Substitutions in a minibinder against a fungal ribosomal protein/NADH dehydrogenase domain-containing protein

The target, a ribosomal protein/NADH dehydrogenase domain-containing protein from Dikarya: MSSRPAAMFKNLPASRILKQIERLNLIAGTPENAFKFQPNVKSIELFLLKAPVQGPHIGLKRFWRQNLPTLQFHNPDVDFIMTRIKVEDKADLKKVPARVVISGEGESKVLNCLEKSQQQILNELVELTGATSIPIEEIPIISKPDSH

The starting binder, 70 residues long: QEYLEEAYELFNYLESQVSKKKAINFFRVLAWEAAIEIDDDEEYEYDEYEEFLLRLARLFGRYRFRIIDV

In silico complex, binder last:
């Protein structure tokens, strides 16, 4: 049986609030995974497989589940678009792209994500766009509620 | 309806810790995550937490993400 911290919000279960705060701090990230895109970046579009993920596509799935939220948080003026591609015939799975398209002022840039890890995808996206790390002092930390 | 009250309480708490702009950004990301989970599983049933996130996204307007199926 789990024990609860003292209830700090009358209308919310304490365990839900603590899980939310933990998730929010993960979203805020660290200088290693929190980046700001240059102002000329207007949209980031992911093209990926909708079905159960197979080996070459796993890196991009992990990227959008684990890395993308932090990027979204620090880049509120950038549009994020997920284009999911469903295939009926398993032979067509090889034809499904795993790519990230960066658009804005100037020529669009494309990052191929097939057979890359989530860390490779992040590193290459940062290099391709000239994104800058968010300094630790600019990354918010959400404290657990007081027990007052 | 009780989810809406919970949303306001959490938002007010966040605003006490960070700026209003950052609190809004957090909520947008939570709503994006909920939208992906719902669309990823067609038989997925909302629980009170996800309805809370979706209501927050609607309250703050401006939707900076889209999911397109082809």
């Amino acid at each position: 049986m789990s024990s609860r911290p003292a209830a700090m919000f009358k209308n919310l279960p304490a365990s839900r609030i603590l899980k939310q705060i933990e998730r929010l701090n993960l979203i805020a990230g660290t200088p290693e995974n929190a980046f700001k895109f240059q102002p000329n970046v207007k949209s980031i579009e992911l093209f990926l497989l909708k079905a159960p993920v197979q080996g070459p596509h796993i890196g991009l799935k992990r990227f959008w589940r684990q890395n993308l939220p932090t990027l979204q948080f620090h880049n509120p003026d950038v549009d994020f678009i997920m284009t999911r591609i469903k295939v009926e015939d398993k032979a067509d799975l090889k034809k499904v792209p795993a790519r990230v398209v960066i658009s804005g002022e100037g020529e669009s840039k494309v990052l191929n994500c097939l057979e890359k890890s989530q860390q490779q995808i992040l590193n290459e996206l940062v290099e391709l766009t000239g994104a800058t790390s968010i300094p630790i002092e600019e990354i918010p930390i959400i404290s657990k509620p007081d027990s007052h | 309806q009780e989810y809406l009250e919970e949303a306001y309480e959490l938002f007010n708490y966040l605003e006490s810790q960070v700026s209003k702009k950052k609190a809004i950004n957090f909520f947008r990301v939570l709503a994006w995550e909920a939208a992906i989970e719902i669309d990823d599983d067609e038989e997925y049933e909302y629980d009170e937490y996800e309805e809370f996130l979706l209501r927050l996204a609607r309250l703050f307007g401006r939707y900076r993400f889209r999911i397109i199926d082809v």

The site had three parts. The binder's first helix lay against target Phe9, Ile21 and the tail from Ile142 to Pro145. Its second helix crossed a hydrophobic surface around target Leu24, Ile27 and Phe73, bordered by Arg23 and Arg65. Its C-terminal strand and the preceding loop paired with the target backbone from Phe80 to Lys86. All structures and outcomes here were predicted by computation, not measured, and real binding may differ.

Each variant was built on the best design so far, called the baseline. Substituted residues always belong to the binder, and the partners they touched to the target.

The first variant changed Trp32 to Asp, Tyr49 to Gln and Ile68 to Gln. Trp32 had rested on target Leu68, Gln72 and Met82, Tyr49 on Arg16 and Gln20, and Ile68 on Ile81. The predicted effect on binding was strongly negative. No reliable bound arrangement emerged. Putting a charge where a large ring had covered nonpolar surface was a plausible cause, though it was not isolated.

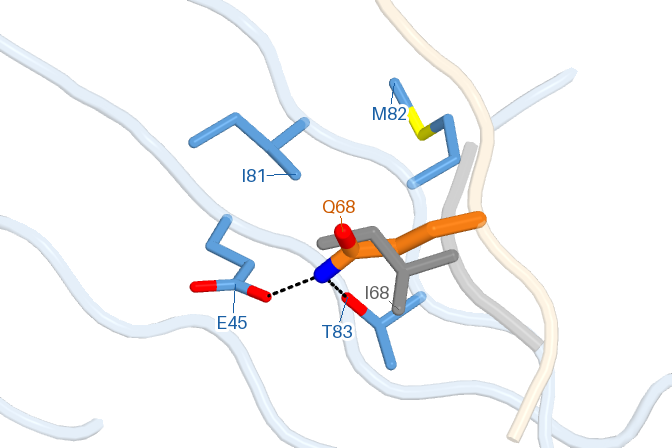
Ile68 to Gln beside target Ile81, Met82 and Thr83, with the old side chain gray, the new one orange and target residues blue. Each close-up shows one of several predicted models, with close polar atoms joined by dashes; the text counts only contacts that most of the models share.

Next came Leu14 to Lys, Gln17 to Phe and Arg64 to His. Leu14 had touched target Leu24 and Ile142, Gln17 had hydrogen-bonded to Ser143, and Arg64 had formed a salt bridge with Asp79. With these swapped in, the binder ended up far weaker in the prediction. It could not be placed with confidence, perhaps because lysine's charge was poorly suited to a spot between two hydrophobic side chains.

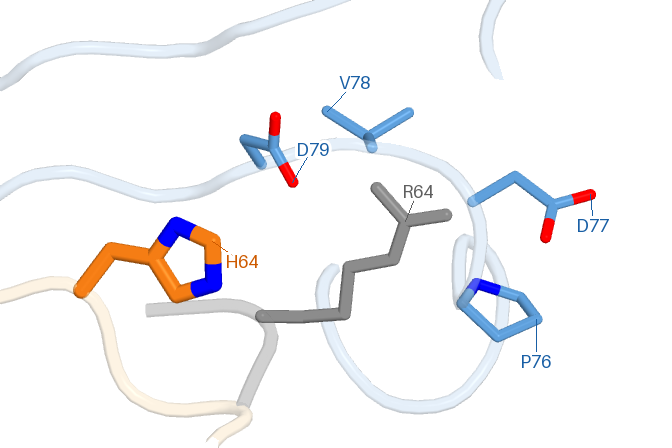
Arg64 to His, laid onto the earlier pose, near target Pro76, Asp77 and Asp79.

The third variant combined Arg28 to Lys, Val29 to Arg and Asp69 to Glu. Arg28 had grazed target Pro76, Val29 had nestled among Ile27, Pro69, Gln72 and Phe73, and Asp69 had paired with Lys50 and Arg84. Versus the baseline, this was predicted to be much the weaker binder. Its position on the target was uncertain. Two substitutions were conservative, so suspicion fell on the long, charged arginine in valine's compact site.

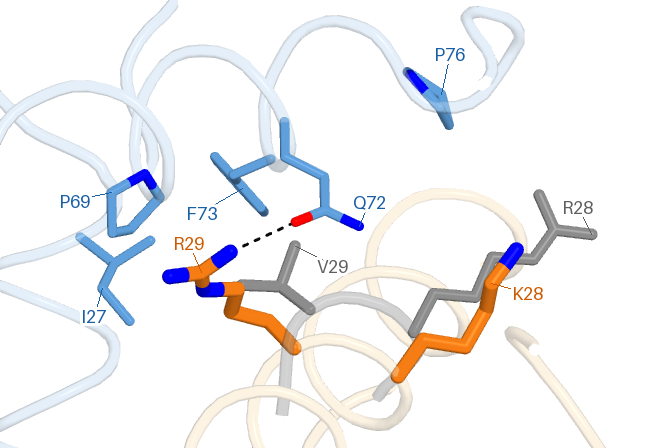
Val29 to Arg and Arg28 to Lys, with target Ile27, Pro69, Phe73 and Pro76.

Glu33 to Asp was then paired with Ile68 to Trp. Glu33 had bridged to target Arg23 and touched Pro69, while the Ile68 backbone had bonded to Met82 and Arg84. When these entered the baseline, computed binding declined. Asp33 kept the salt bridge but lost Pro69, and the strand slid by two residues, pairing Trp68 with target Arg84 and Lys86. Either the shorter acid or the bulky ring could have been responsible.

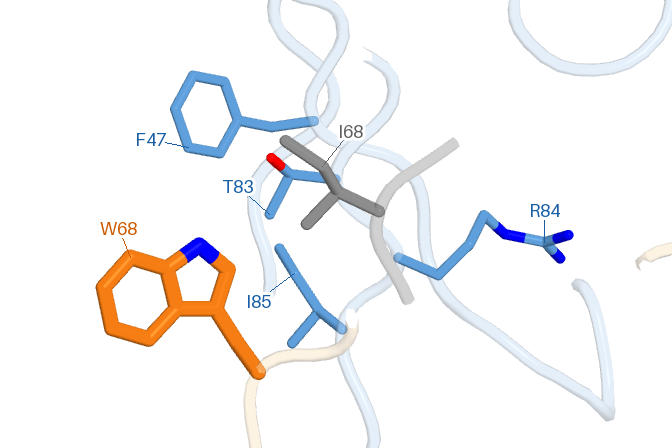
Ile68 to Trp near target Phe47, Arg84 and Ile85, with the old binder laid onto the new pose.

The fifth variant changed Asn25 to Gln and Glu37 to Ser. Asn25 had hydrogen-bonded to the backbone of target Phe73, and Glu37 had made a salt bridge with Arg65. The pair was expected to improve binding, and it became the baseline. Gln25 bonded to the backbone of target Gln72 while still lying against Phe73 and Pro76, and Ser37 scarcely reached Arg65. The longer amide may have fitted better, and the salt bridge appeared dispensable.

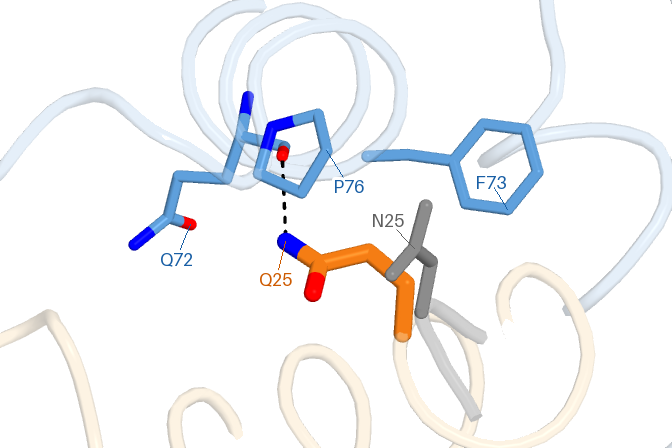
Asn25 to Gln, with target Gln72, Phe73 and Pro76.

Ile36 to Ser, Asp39 to Ala and Arg64 to Asn followed. Ile36 had touched target Trp64 and Met82, while Asp39 and Arg64 had formed salt bridges with Arg84 and Asp79, respectively. This binder was predicted to bind more avidly than the baseline, and all three substitutions were kept. Ser36 hydrogen-bonded to target Trp64, Ala39 leaned on the same residue, and Asn64 bonded to the backbone of Pro76 and Val78. Short side chains making local hydrogen bonds may have outweighed the lost charge pairs.

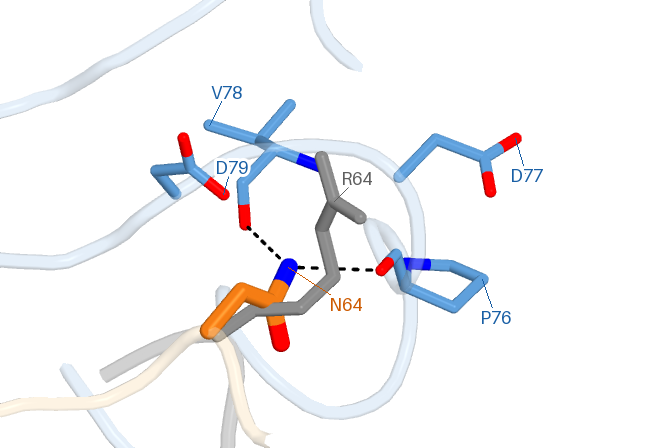
Arg64 to Asn beside target Pro76, Asp77, Val78 and Asp79.

The seventh variant carried Leu10 to Arg, Gln17 to Gly, Tyr49 to Thr and Arg66 to Asn. Leu10 and Tyr49 had touched target Gln20, Gln17 had held Ile142 and Ser143, and Arg66 had paired with Phe80 and Met82. The modelled effect on binding was strongly negative. The binder shifted, with Asn66 pairing further along the target strand. Arg10, Gly17 and Thr49 made little or no contact, and binder Tyr13 let go of target Ser143, suggesting that the first helix had lost its grip.

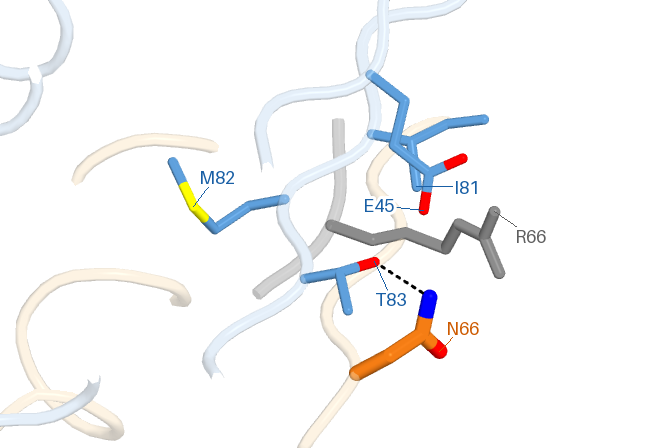
Arg66 to Asn near target Ile81, Met82 and Thr83, with the old binder laid onto the new pose.

Another variant changed Tyr13 to Asp and Gln17 to Phe. Tyr13 had spanned target Met8, Phe9, Ile21 and the tail, and both old residues had hydrogen-bonded to the Ser143 backbone. Swapping these in left a weaker predicted binder. Asp13 touched only target Met8, and Phe17 lay on Ile142 and Ser143 without a hydrogen bond. Losing the tyrosine ring and the bonds to the tail probably accounted for the decline.

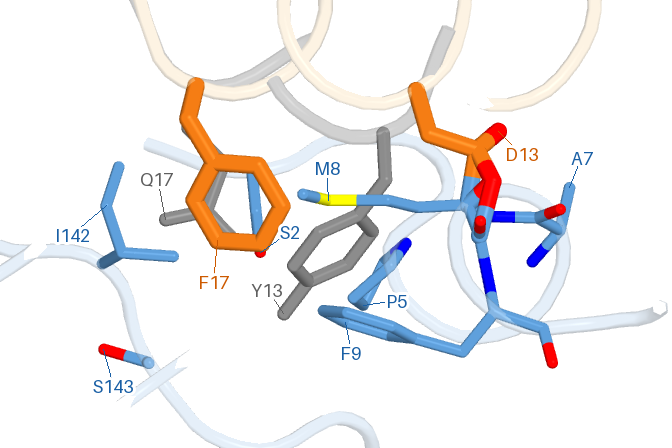
Tyr13 to Asp and Gln17 to Phe, with target Met8, Phe9, Ile142 and Ser143.

The ninth variant joined Glu9 to Ala with Ile68 to Val. Glu9 had lain against target Met8 and Phe9, and Ile68 against Ile81. Versus the baseline, it was predicted to be about an equally good binder, and it was not kept. Ala9 made only glancing contact, while Val68 preserved the backbone bonds to target Met82 and Arg84. The trimmed atoms had apparently contributed little.

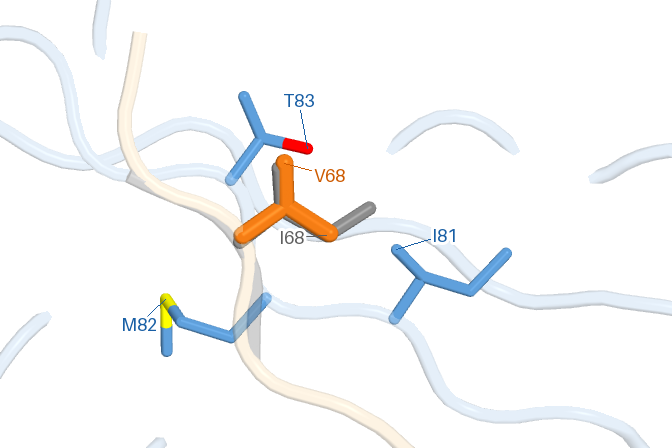
Ile68 to Val beside target Ile81, Met82 and Thr83.

Phe26 to Trp was tried with Ser37 to Asp. Phe26 had sat among target Leu24, Ile27, Ala28, Phe73, Pro140 and Ile142, and Ser37 had hydrogen-bonded to Arg65. When both were introduced, modelled binding declined. Yet Trp26 kept those neighbours and added a bond to the target Leu24 backbone, and Asp37 formed a salt bridge with Arg65. The contacts did not explain the loss.

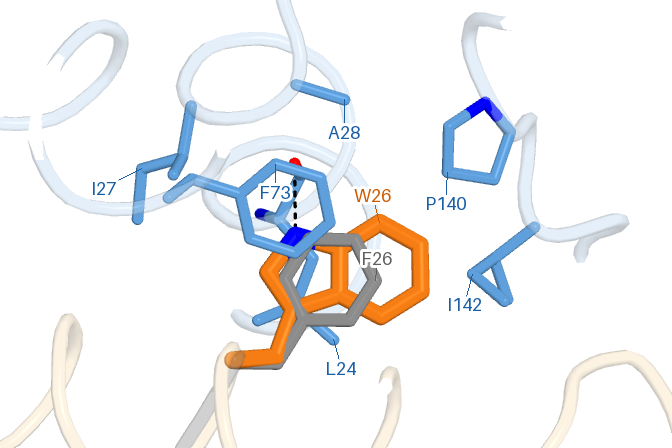
Phe26 to Trp among target Leu24, Ile27, Phe73, Pro140 and Ile142.

The eleventh variant changed Phe26 to Leu, Val29 to Thr and Arg66 to Lys. Phe26 and Val29 had shared target Ile27 and Phe73, and Arg66 had lain across Ile81. These substitutions were expected to weaken binding. Leu26 no longer reached target Ile27, Ala28 or Pro140, and Thr29 lost Gln72, whereas Lys66 kept arginine's contacts. A less well filled, more polar centre was the likely cause.

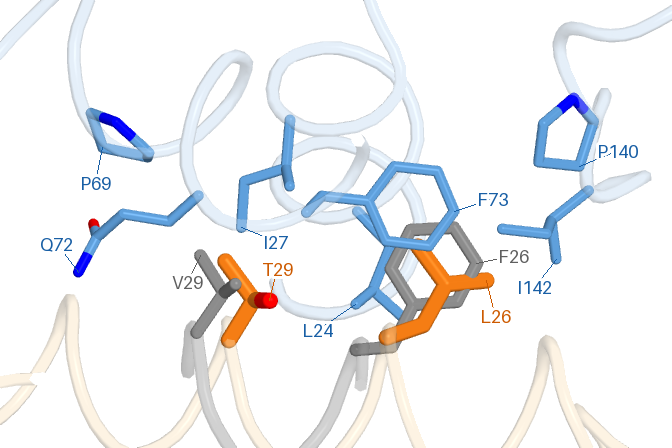
Phe26 to Leu and Val29 to Thr, with target Leu24, Ile27, Pro69 and Phe73.

Next were Lys22 to Asp, Leu30 to Phe, Glu33 to Phe and Asp47 to Gln. The first three old residues had touched target Phe73, Leu24 and Pro69, respectively, and Asp47 had bridged to Arg16. This binder was predicted to bind far less avidly than the baseline. Both rings gained neighbours, but the Arg16 salt bridge vanished, as did hydrogen bonds from binder Trp32 and Ser36 to target Gln72 and Trp64. The added bulk may have disturbed the seating of the second helix.

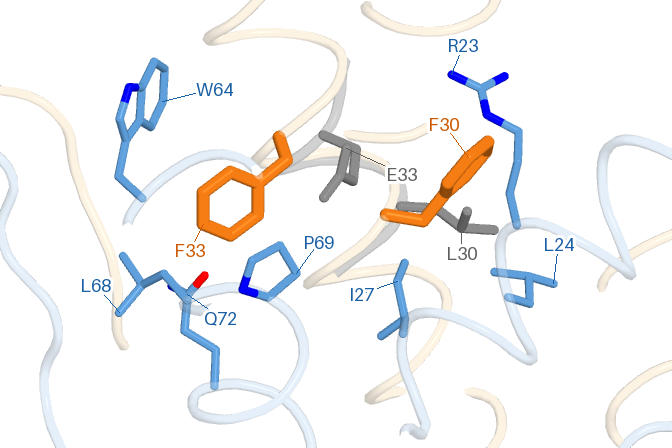
Leu30 to Phe and Glu33 to Phe, with target Arg23, Leu24, Ile27, Trp64 and Pro69.

The thirteenth variant carried Gln25 to Glu, Asn64 to Arg, Arg66 to Ser and Ile68 to Leu. Gln25 had bonded to target Gln72, and the others had paired with the backbone from Phe80 to Arg84. The computed effect on binding was roughly neutral, so the baseline stood. Glu25 lost its hydrogen bond, and the strand slid two residues along, with Ser66 bonding to target Thr83. Backbone pairing seemed to matter more than its exact register.

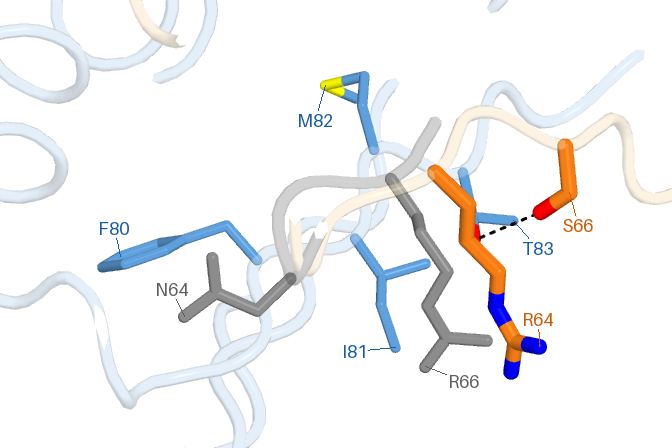
Asn64 to Arg and Arg66 to Ser along target Phe80 to Thr83, with the old binder laid onto the new pose.

Glu6 to Met, Glu9 to Phe, Ser37 to Ala and Phe65 to Ser came together. Glu6 had touched target Leu12, Glu9 had met Met8 and Phe9, Ser37 had bonded to Arg65, and Phe65 had rested on Gln72 and Phe80. With these swapped in, the binder ended up stronger in the prediction and became the baseline. Met6 reached target Arg16 and Ile17, and the binder's new Phe9 settled among target Met8, Phe9, Leu12, Ile17 and Pro145. Ser65 bonded to the target Phe80 backbone, while Ala37 only brushed Arg65. Covering a hydrophobic patch with nonpolar side chains in place of acids probably helped, although no substitution was tested alone.

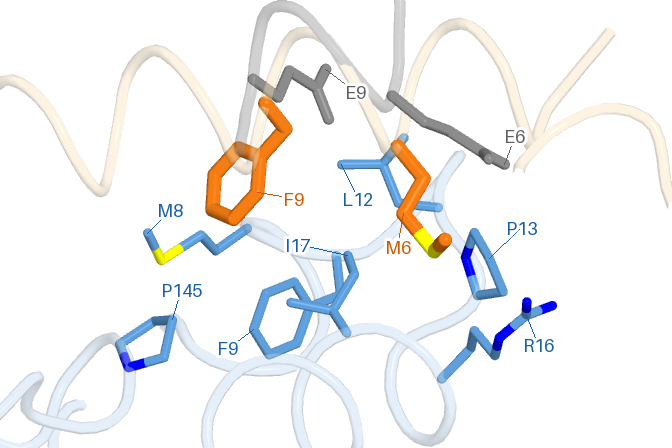
Glu9 to Phe and Glu6 to Met, with target Met8, Phe9, Leu12, Arg16, Ile17 and Pro145.

The fifteenth variant changed Glu5 to Arg, Arg66 to Lys and Ile68 to Val. Glu5 had grazed target Leu12, and both strand residues had touched Ile81. Versus the baseline, predicted binding was about equally good, and none was carried forward. Arg5 added a bond to the target Asn11 backbone, and the strand pairing persisted, again suggesting tolerance of conservative changes there.

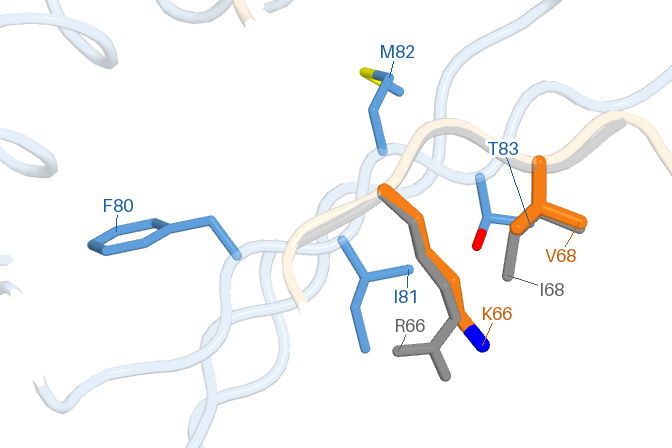
Arg66 to Lys and Ile68 to Val along target Phe80 to Thr83.

The sixteenth variant combined Tyr3 to Phe, Glu5 to Leu, Tyr13 to His and Phe26 to Gln. Tyr3 and Glu5 had hardly met the target, whereas Tyr13 had held its tail and Phe26 had filled the hydrophobic centre. When these were introduced, predicted binding declined sharply. His13 kept a bond to the target Ser143 backbone but lost Ile142, and Gln26 retained only Leu24 and Phe73. Phe3 and Leu5 stayed peripheral, so poorer packing at positions 13 and 26 was the likelier cause.

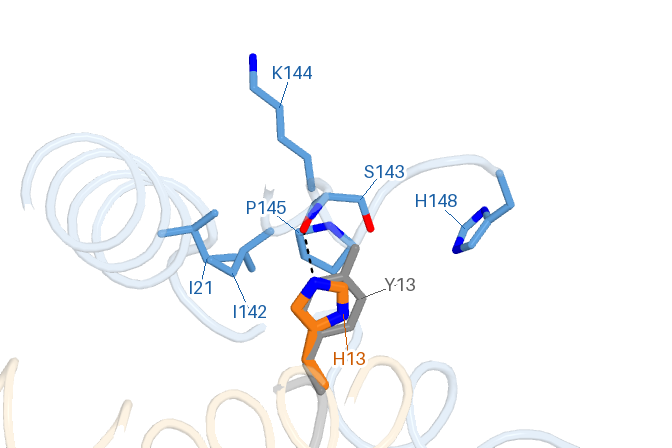
Tyr13 to His, with target Ile21, Ile142, Ser143 and Pro145.

The best design was the fourteenth variant, which also carried the substitutions of the fifth and sixth. Its interface was modelled with confidence, and it was predicted to bind far better than the start.

Its sequence: QEYLEMAYFLFNYLESQVSKKKAIQFFRVLAWEAASAIADDEEYEYDEYEEFLLRLARLFGRYNSRIIDV

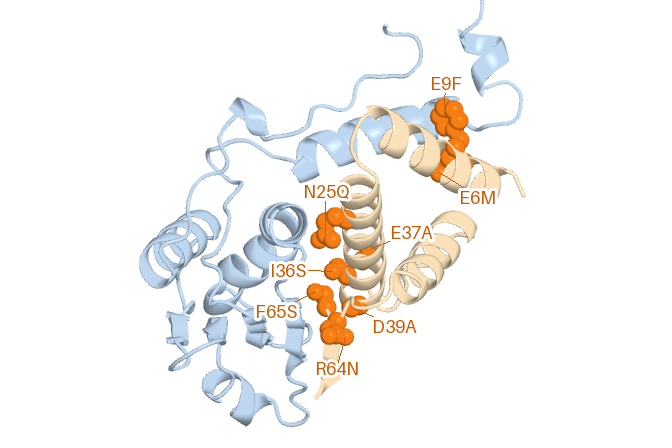
The whole final complex, with the target pale blue, the binder pale orange and side chains that differ from the start as orange spheres.

The predictions favored a nonpolar centre on the binder's second helix, built from Phe26, Val29, Leu30 and Trp32. Every variant that altered one of these fared worse, though always alongside other substitutions. On the first helix they favored hydrophobic Met6 and Phe9 near target Ile17, and Tyr13, Leu14 and Gln17 against the target's tail, with the tyrosine and glutamine supplying hydrogen bonds. The preferred designs also had an amide at binder position 25, small uncharged residues at 36, 37 and 39, and short polar ones at 64 and 65. The strand seemed to need backbone pairing more than particular side chains, accepting Lys or Ser at 66 and Val or Leu at 68. The predictions argued against new charges at binder positions 13, 14, 29 and 32, extra bulk at 26, 30, 33 and 68, smaller residues at 26, and assuming that another salt bridge would help.